Researcher: The target is a bacterial nucleotidyltransferase domain-containing protein, with this sequence: MAADLKTISETIKNYANDVRHVMPVDKVILFGSYAKGTATEQSDIDICFFLQSFLGKRRVDILYELLELTHKYKGVYFEPTVFPTEEIERGNPFVQEILRTGIEL
The starting nanobody, numbered straight along its chain, is: QVQLQESGGGLVQAGGSLRLSCAASGSISDFRSMGWYRQAPGKQRELVAVITTVGTFYADSVKGRFTISRDNAKNTVYLQMDSLRPEDTAVYYCNARDKERYTEQYWGQGTQVTVSS

A model of the two together, with the target as the first chain:
Amino acid sequence: MAADLKTISETIKNYANDVRHVMPVDKVILFGSYAKGTATEQSDIDICFFLQSFLGKRRVDILYELLELTHKYKGVYFEPTVFPTEEIERGNPFVQEILRTGIEL
Amino acid sequence: QVQLQESGGGLVQAGGSLRLSCAASGSISDFRSMGWYRQAPGKQRELVAVITTVGTFYADSVKGRFTISRDNAKNTVYLQMDSLRPEDTAVYYCNARDKERYTEQYWGQGTQVTVSS
């Protein structure tokens, strides 16, 4: 890992908190290589947001907003994804894997 | 069993104000959010505002004009609607989302708001 793990962890938490201030977040889960401890400098930071409501917006519009919020974080590449909170209970295999292997922020 | 009862709708001139109320039967601690939706004739029901345990969030079309608030002692959510416009004319529905069962939602019967010019 080229970057200081403490600095990367702080960056991840700061991004999650930025999102919490602009949309109704129920859960944030770090997953993928950063959650498993196998990340390299080339790894994207996989982060999943569960929202109570998309506020009448399409999923793609929410994703654009999530990506716009990443631009201030130099030296890292976030790969955000988003689901309605209801998906936690709906058996979506991708969501269940995220919940099983991820770290709640 | 959860029941939601809206009140406070009516006829108002453009630029005026109304305050909607929604009283919930049952514990308000059983909800992760309460909110307001609206449906104009011939249109789909759309979100207006939602209040959660962490904050309030609004549709862009009402930001700065509408305010959602909650009185936990009365199990009641309010929508203060200021600077009303004819396009705000709709049936307004109260909504609540279950705290523990993420797929469970509850709806009121609706209250008519009519804004004349």
Every effect on binding discussed here comes from a computed score of the interface, and the structures are modelled too; nothing is a laboratory measurement.
The first variant is F57W. F57 is in the binder's CDR2 and rests against the target's V22, M23, P24 and L55. What does a larger aromatic do there?

Modeller: The variant is predicted to bind about as well as the start, which remains the current lead. W57 keeps all four neighbours and adds an H-bond to the backbone of the target's V22. Nearby, the binder's L47 trades L55 for P24. Probably both aromatics suit this greasy patch, so the swap changes little.

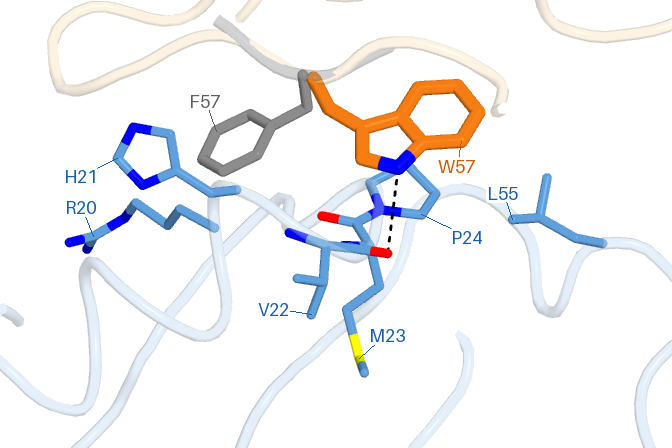
F57W in close-up, with the old side chain gray, the new one orange and the target's R20, H21, V22, M23, P24 and L55 blue. These views use one predicted model apiece and draw its polar contacts as dashes; some don't hold up in repeat predictions, and the text doesn't count them.

Researcher: The next variant is R101Y, in CDR3. In the current lead, R101 only grazes the target's E89. Does an aromatic serve better?

Modeller: The modelled interaction gets much weaker, so the change is dropped. The binder no longer settles into a reliable position, which leaves no new contacts to read. Losing a positive charge near acidic E89 may contribute, but so light a contact doesn't explain so large a drop.

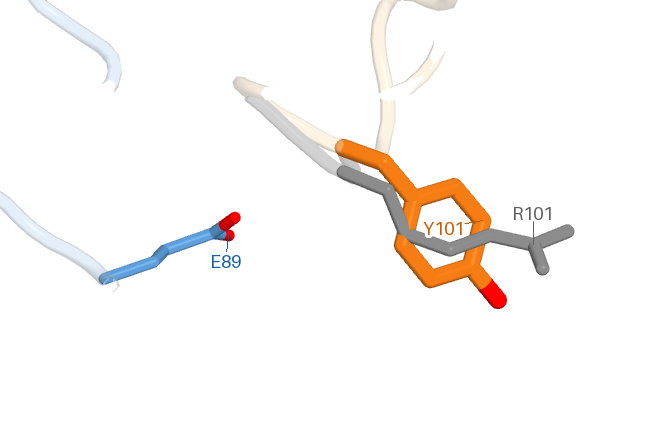
R101Y in close-up, beside the target's E89.

Researcher: Now two CDR3 changes together, Y102L and Q105H. Y102 lies against the target's T85, I88 and E89 and makes a backbone H-bond to E89. Q105 has no lasting contact. What happens to the pair?

Modeller: The variant is expected to be a stronger binder, and both changes enter the current lead. L102 now sits against the target's D26, K27 and T85, while H105 comes just within reach of E86. Around them, Y37 gains an H-bond to Q52, L47 reaches S53 and F57 reaches H21. There are losses too: the salt bridges from R32 to D26 and from R97 to E86, and F57's contact with L55. The contacts don't settle why the balance is favorable, and the two changes can't be credited separately.

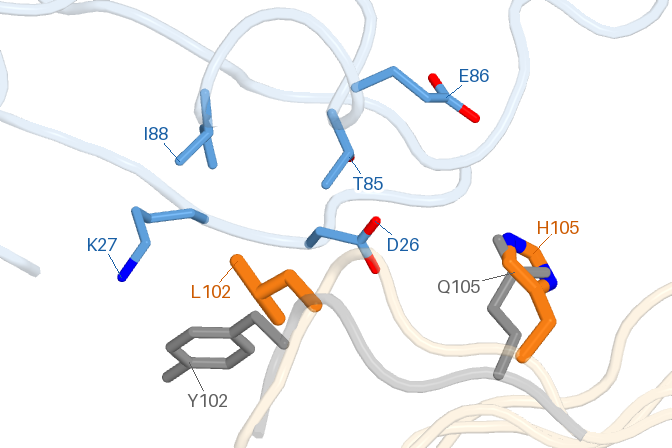
Y102L and Q105H in close-up, with the target's D26, K27, T85, E86 and I88.

Researcher: Next is V54Y in CDR2. V54 makes only slight contact with the target's R20 and H21. Is there room for a bigger side chain?

Modeller: There seems to be: the change is predicted to improve binding, and it joins the current lead. Y54 lies firmly against both R20 and H21. The likely reason is size, since a broad aromatic ring can cover more of these two helix residues than valine can.

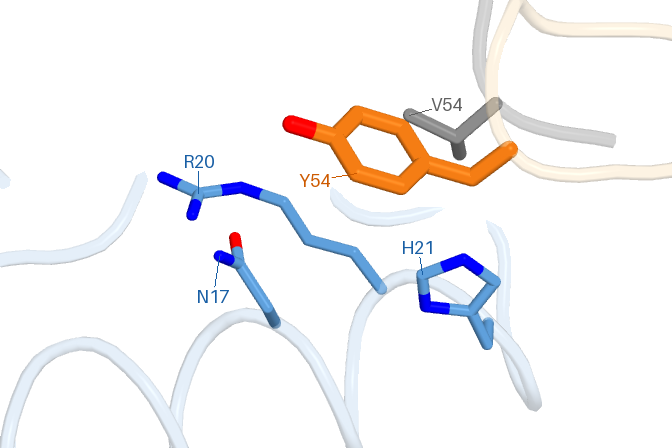
V54Y in close-up, with the target's N17, R20 and H21.

Researcher: Then R32K in CDR1. In the current lead, R32 makes an H-bond to the backbone of the target's D26. Can lysine stand in?

Modeller: It can, on this evidence: the variant is computed to be neither clearly favorable nor unfavorable, and the lead keeps R32. K32 makes the same H-bond to D26's backbone and also rests against that residue. Both side chains carry a positive charge, which probably matters more here than their difference in shape.

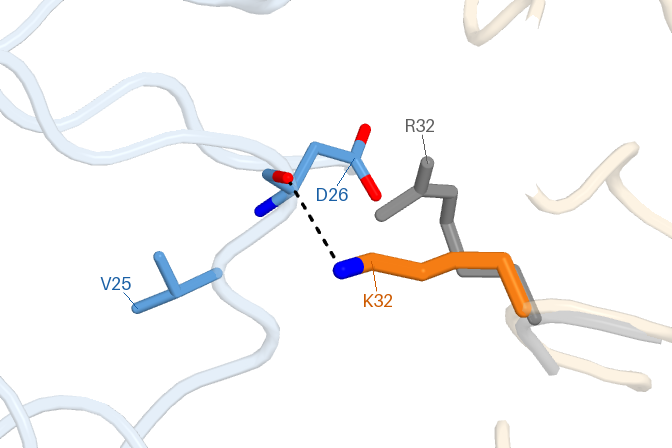
R32K in close-up, with the target's V25 and D26.

Researcher: The next variant joins S33Y in CDR1 to R97F in CDR3. S33 has an H-bond to the target's Q52. R97 also has one, lies against Q52, and now forms a salt bridge with D26. Do two aromatics work in their place?

Modeller: Together they are predicted to impair binding severely, and neither is kept. The model finds no dependable placement for the binder, so the new side chains can't be assigned contacts. One plausible reason is that two bulky aromatics replace polar groups beside a polar glutamine and an acidic aspartate. Which change does more harm is unknown.

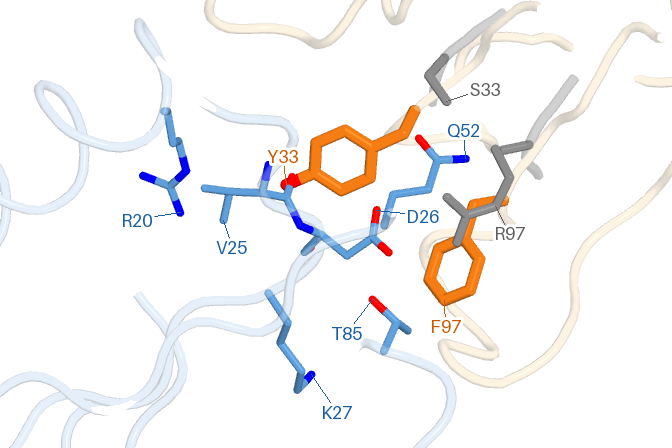
S33Y and R97F in close-up, with the target's R20, V25, D26, K27, Q52 and T85.

Researcher: K99R is another CDR3 change. K99 has no lasting contact with the target. Does the swap matter?

Modeller: Affinity is expected to stay about level, and the current lead is unchanged. R99 makes no lasting contact either. A like-for-like swap of positive charge, away from the target, gives little reason for a shift.

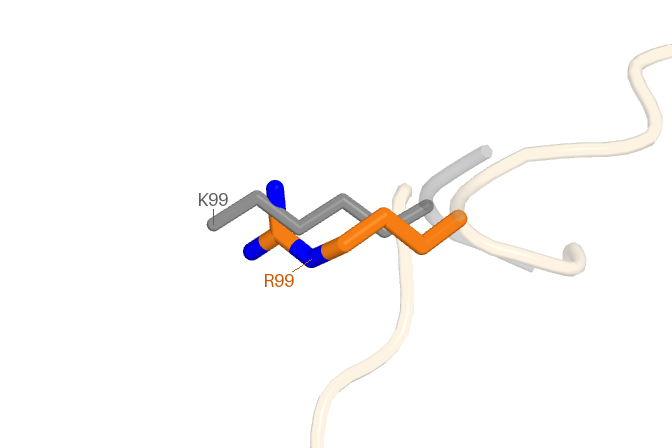
K99R in close-up, with no target residue near enough to be drawn.

Researcher: What about T53D in CDR2? T53 also stands clear of the target, but this change adds a negative charge.

Modeller: The modelled interaction is essentially as strong as before, so T53 stays. D53 finds no target partner. The added charge is probably too far from the interface to help or hurt much.

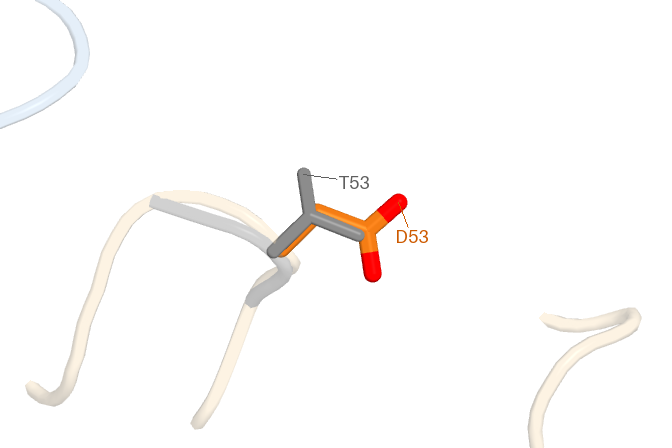
T53D in close-up, with no target residue near enough to be drawn.

Researcher: Back to position 54, with Y54L. Y54 covers the target's R20 and H21. Is a greasy side chain without a ring enough?

Modeller: Apparently not: the variant is expected to be a weaker binder, and Y54 remains. L54 still rests against R20 but loses H21. The smaller, non-aromatic side chain probably covers less of the helix.

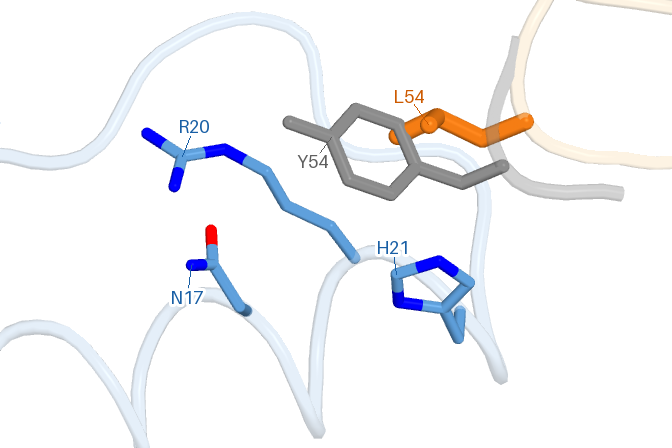
Y54L in close-up, with the target's N17, R20 and H21.

Researcher: Now R97T in CDR3, on its own. It gives up R97's salt bridge with the target's D26, along with its H-bond to Q52 and its contact there. Is that a costly trade?

Modeller: No, the change is expected to enhance affinity, and T97 enters the current lead. T97 itself only skims Q52. However, R32 now forms a salt bridge with D26, in place of its H-bond to that residue's backbone. A likely reading is that the two arginines compete for one aspartate, and the smaller, uncharged threonine leaves it to R32.

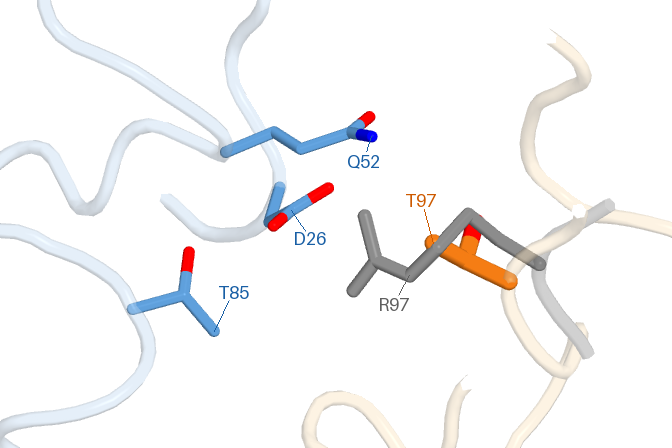
R97T in close-up, with the target's D26, Q52 and T85.

Researcher: Next, S33R in CDR1. S33 holds an H-bond to the target's Q52. Could arginine add a charge contact nearby?

Modeller: It does add one, yet the variant is computed to be strongly unfavorable, and S33 stays. R33 forms a salt bridge with D26, keeps an H-bond to Q52 and lies against it. Meanwhile R32 loses both its salt bridge and its packing with D26. The new charge seems to displace an existing one rather than add to it, though that alone may not account for the size of the loss.

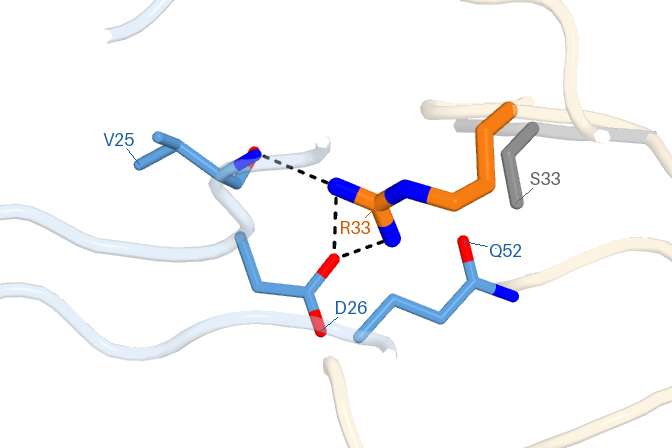
S33R in close-up, with the target's V25, D26 and Q52.

Researcher: Another pair: F57K in CDR2 and T103H in CDR3. F57 sits against the target's H21, V22, M23 and P24. T103 has an H-bond to E89 and rests against it. How does the pair fare?

Modeller: The modelled interaction gets far weaker, and the lead keeps F57 and T103. No trustworthy placement emerges, so there are no new contacts to describe. Putting a charged lysine where an aromatic meets V22, M23 and P24 is a plausible problem, but the share due to T103H can't be separated.

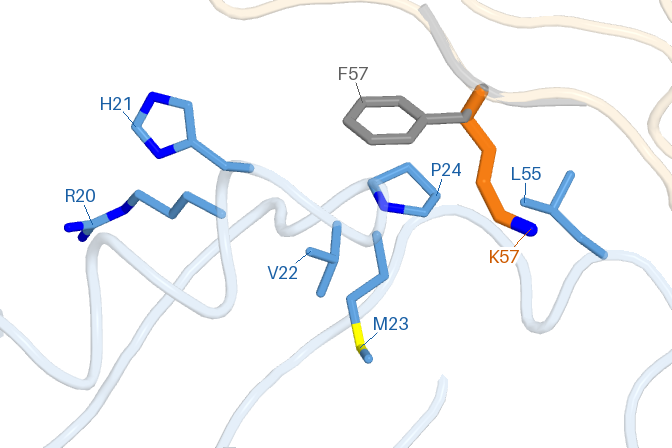
F57K, from the variant that also carries T103H, in close-up with the target's R20, H21, V22, M23, P24 and L55.

Researcher: Then D30S with R32Y, both in CDR1. D30 has no lasting target contact, while R32 holds its salt bridge with the target's D26 and packs against it. What follows?

Modeller: This variant is expected to be a much weaker binder, and the current lead stands. The binder's position becomes uncertain. Tyrosine can't supply the positive charge that pairs with D26, which probably hurts, but this variant alone doesn't show how much D30S contributes.

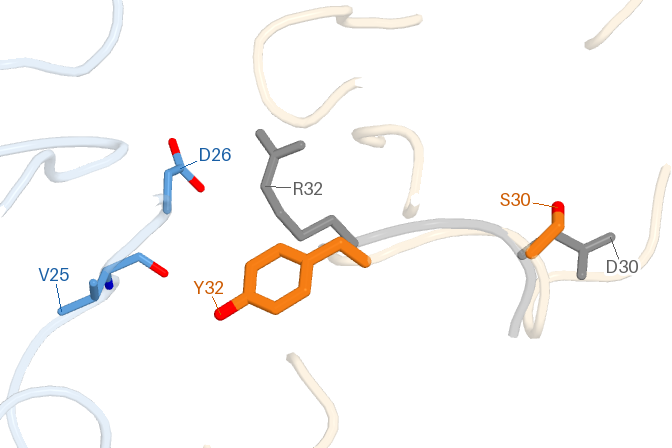
D30S and R32Y in close-up, with the target's V25 and D26.

Researcher: Y54S returns to CDR2, where Y54 lies over the target's R20 and H21. Can a small polar residue hold the spot?

Modeller: It is predicted to impair binding badly, so Y54 is retained. The model no longer places the binder with any certainty. Serine is probably too small to replace the tyrosine's cover over R20 and H21.

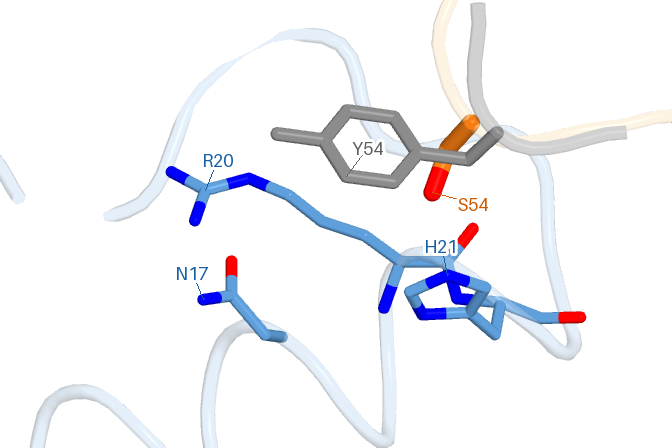
Y54S in close-up, with the target's N17, R20 and H21.

Researcher: Now Y54T together with F57Y, both in CDR2. Y54 covers R20 and H21; F57 rests against H21, V22, M23 and P24, all on the target. Does this milder pair survive?

Modeller: Affinity is expected to be sharply reduced, and neither change is adopted. T54 has only a faint contact with R20. Y57 gains an H-bond to R20's backbone and touches L55, keeps V22, M23 and P24, but loses H21. The binder's L47 also loses Q52. The shrunken side chain at 54 is a likely contributor, though the pair can't be untangled.

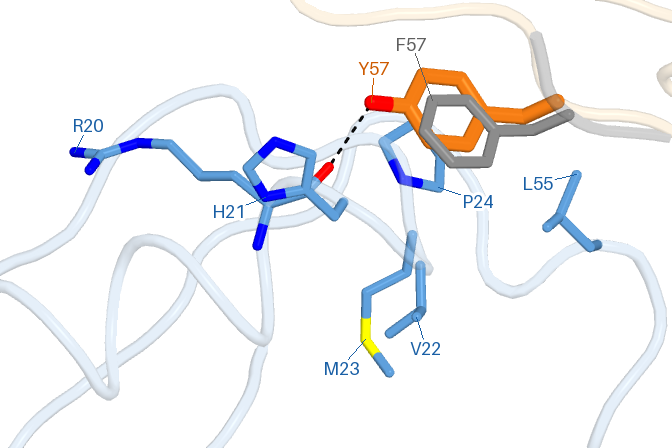
F57Y, from the variant that also carries Y54T, in close-up with the target's R20, H21, V22, M23, P24 and L55.

Researcher: Next come Y58H in CDR2 and H105S in CDR3. Y58 is only marginally in contact with the target's L55, and H105 with Q52. Are these positions free to change?

Modeller: Not as a pair: the variant is computed to be highly unfavorable, and the lead is unchanged. The binder loses its well-defined placement. Such slight contacts don't explain the size of the effect, nor do they show which change is responsible.

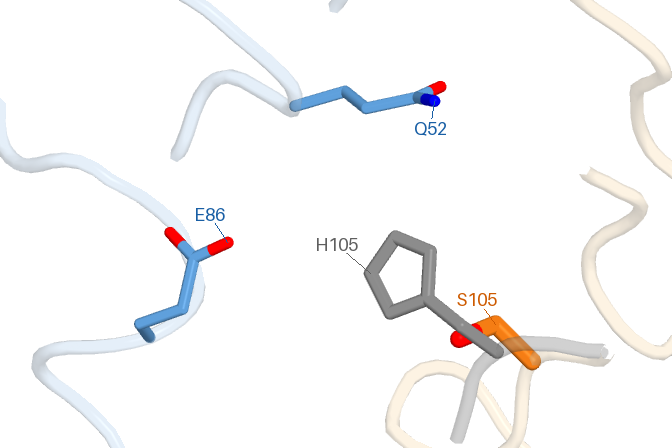
H105S, from the variant that also carries Y58H, in close-up with the target's Q52 and E86.

Researcher: That leaves a question about R32Y without D30S. R32 still packs against the target's D26 and forms its salt bridge. Is tyrosine tolerated alone?

Modeller: It isn't: the modelled interaction becomes much weaker, and R32 stays. Again no reliable placement appears. R32Y is therefore enough by itself to cause a large predicted loss, consistent with a need for positive charge opposite D26.

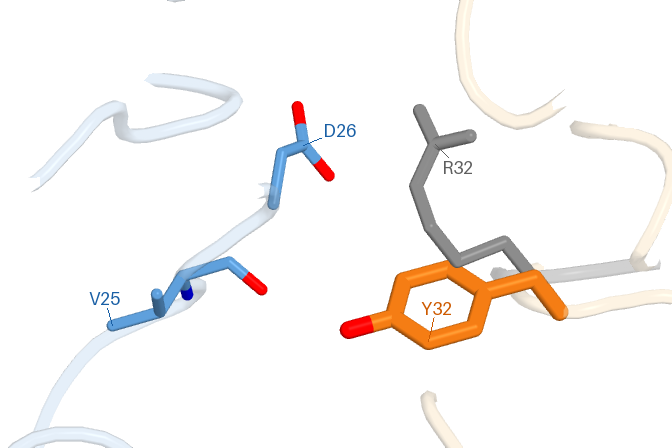
R32Y in close-up, with the target's V25 and D26.

Researcher: Which design leads overall, then?

Modeller: The one carrying Y102L, Q105H, V54Y and R97T, which is predicted to bind far more strongly than the start. Its sequence is: QVQLQESGGGLVQAGGSLRLSCAASGSISDFRSMGWYRQAPGKQRELVAVITTYGTFYADSVKGRFTISRDNAKNTVYLQMDSLRPEDTAVYYCNATDKERLTEHYWGQGTQVTVSS

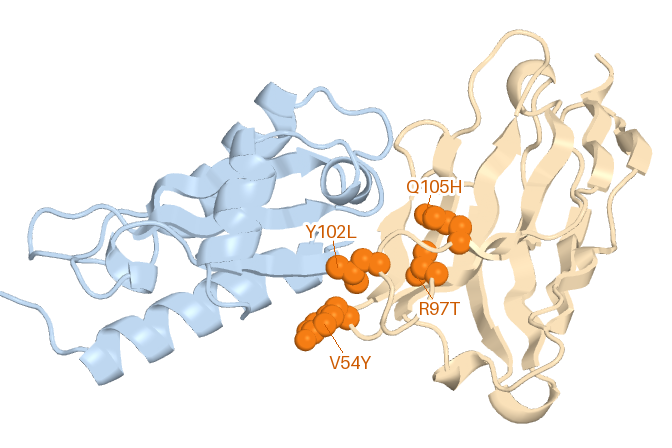
The whole complex, with the target pale blue, the binder pale orange and the side chains that differ from the start shown as orange spheres.

Researcher: What does this target want from a binder?

Modeller: The predictions favor a positive charge at 32 to meet the target's D26: arginine and lysine score alike in an earlier lead, while tyrosine fails. They favor keeping that charge unrivalled, with small S33 beside Q52 and threonine rather than arginine at 97.

At 54 they favor a broad aromatic over R20 and H21; leucine is worse and serine much worse. At 57, phenylalanine suits V22, M23 and P24, and tryptophan matches it in the starting design. Lysine and tyrosine there appear only in losing pairs, so the case against them is less certain.

In CDR3, L102 and H105 are favored as a pair, R101 is best left alone, and T103 offers an H-bond to E89, though its own importance is untested. Positions 53 and 99, away from the target, tolerate the changes tried. The things to avoid are a lost charge at 32, an extra arginine crowding D26, and a small side chain at 54.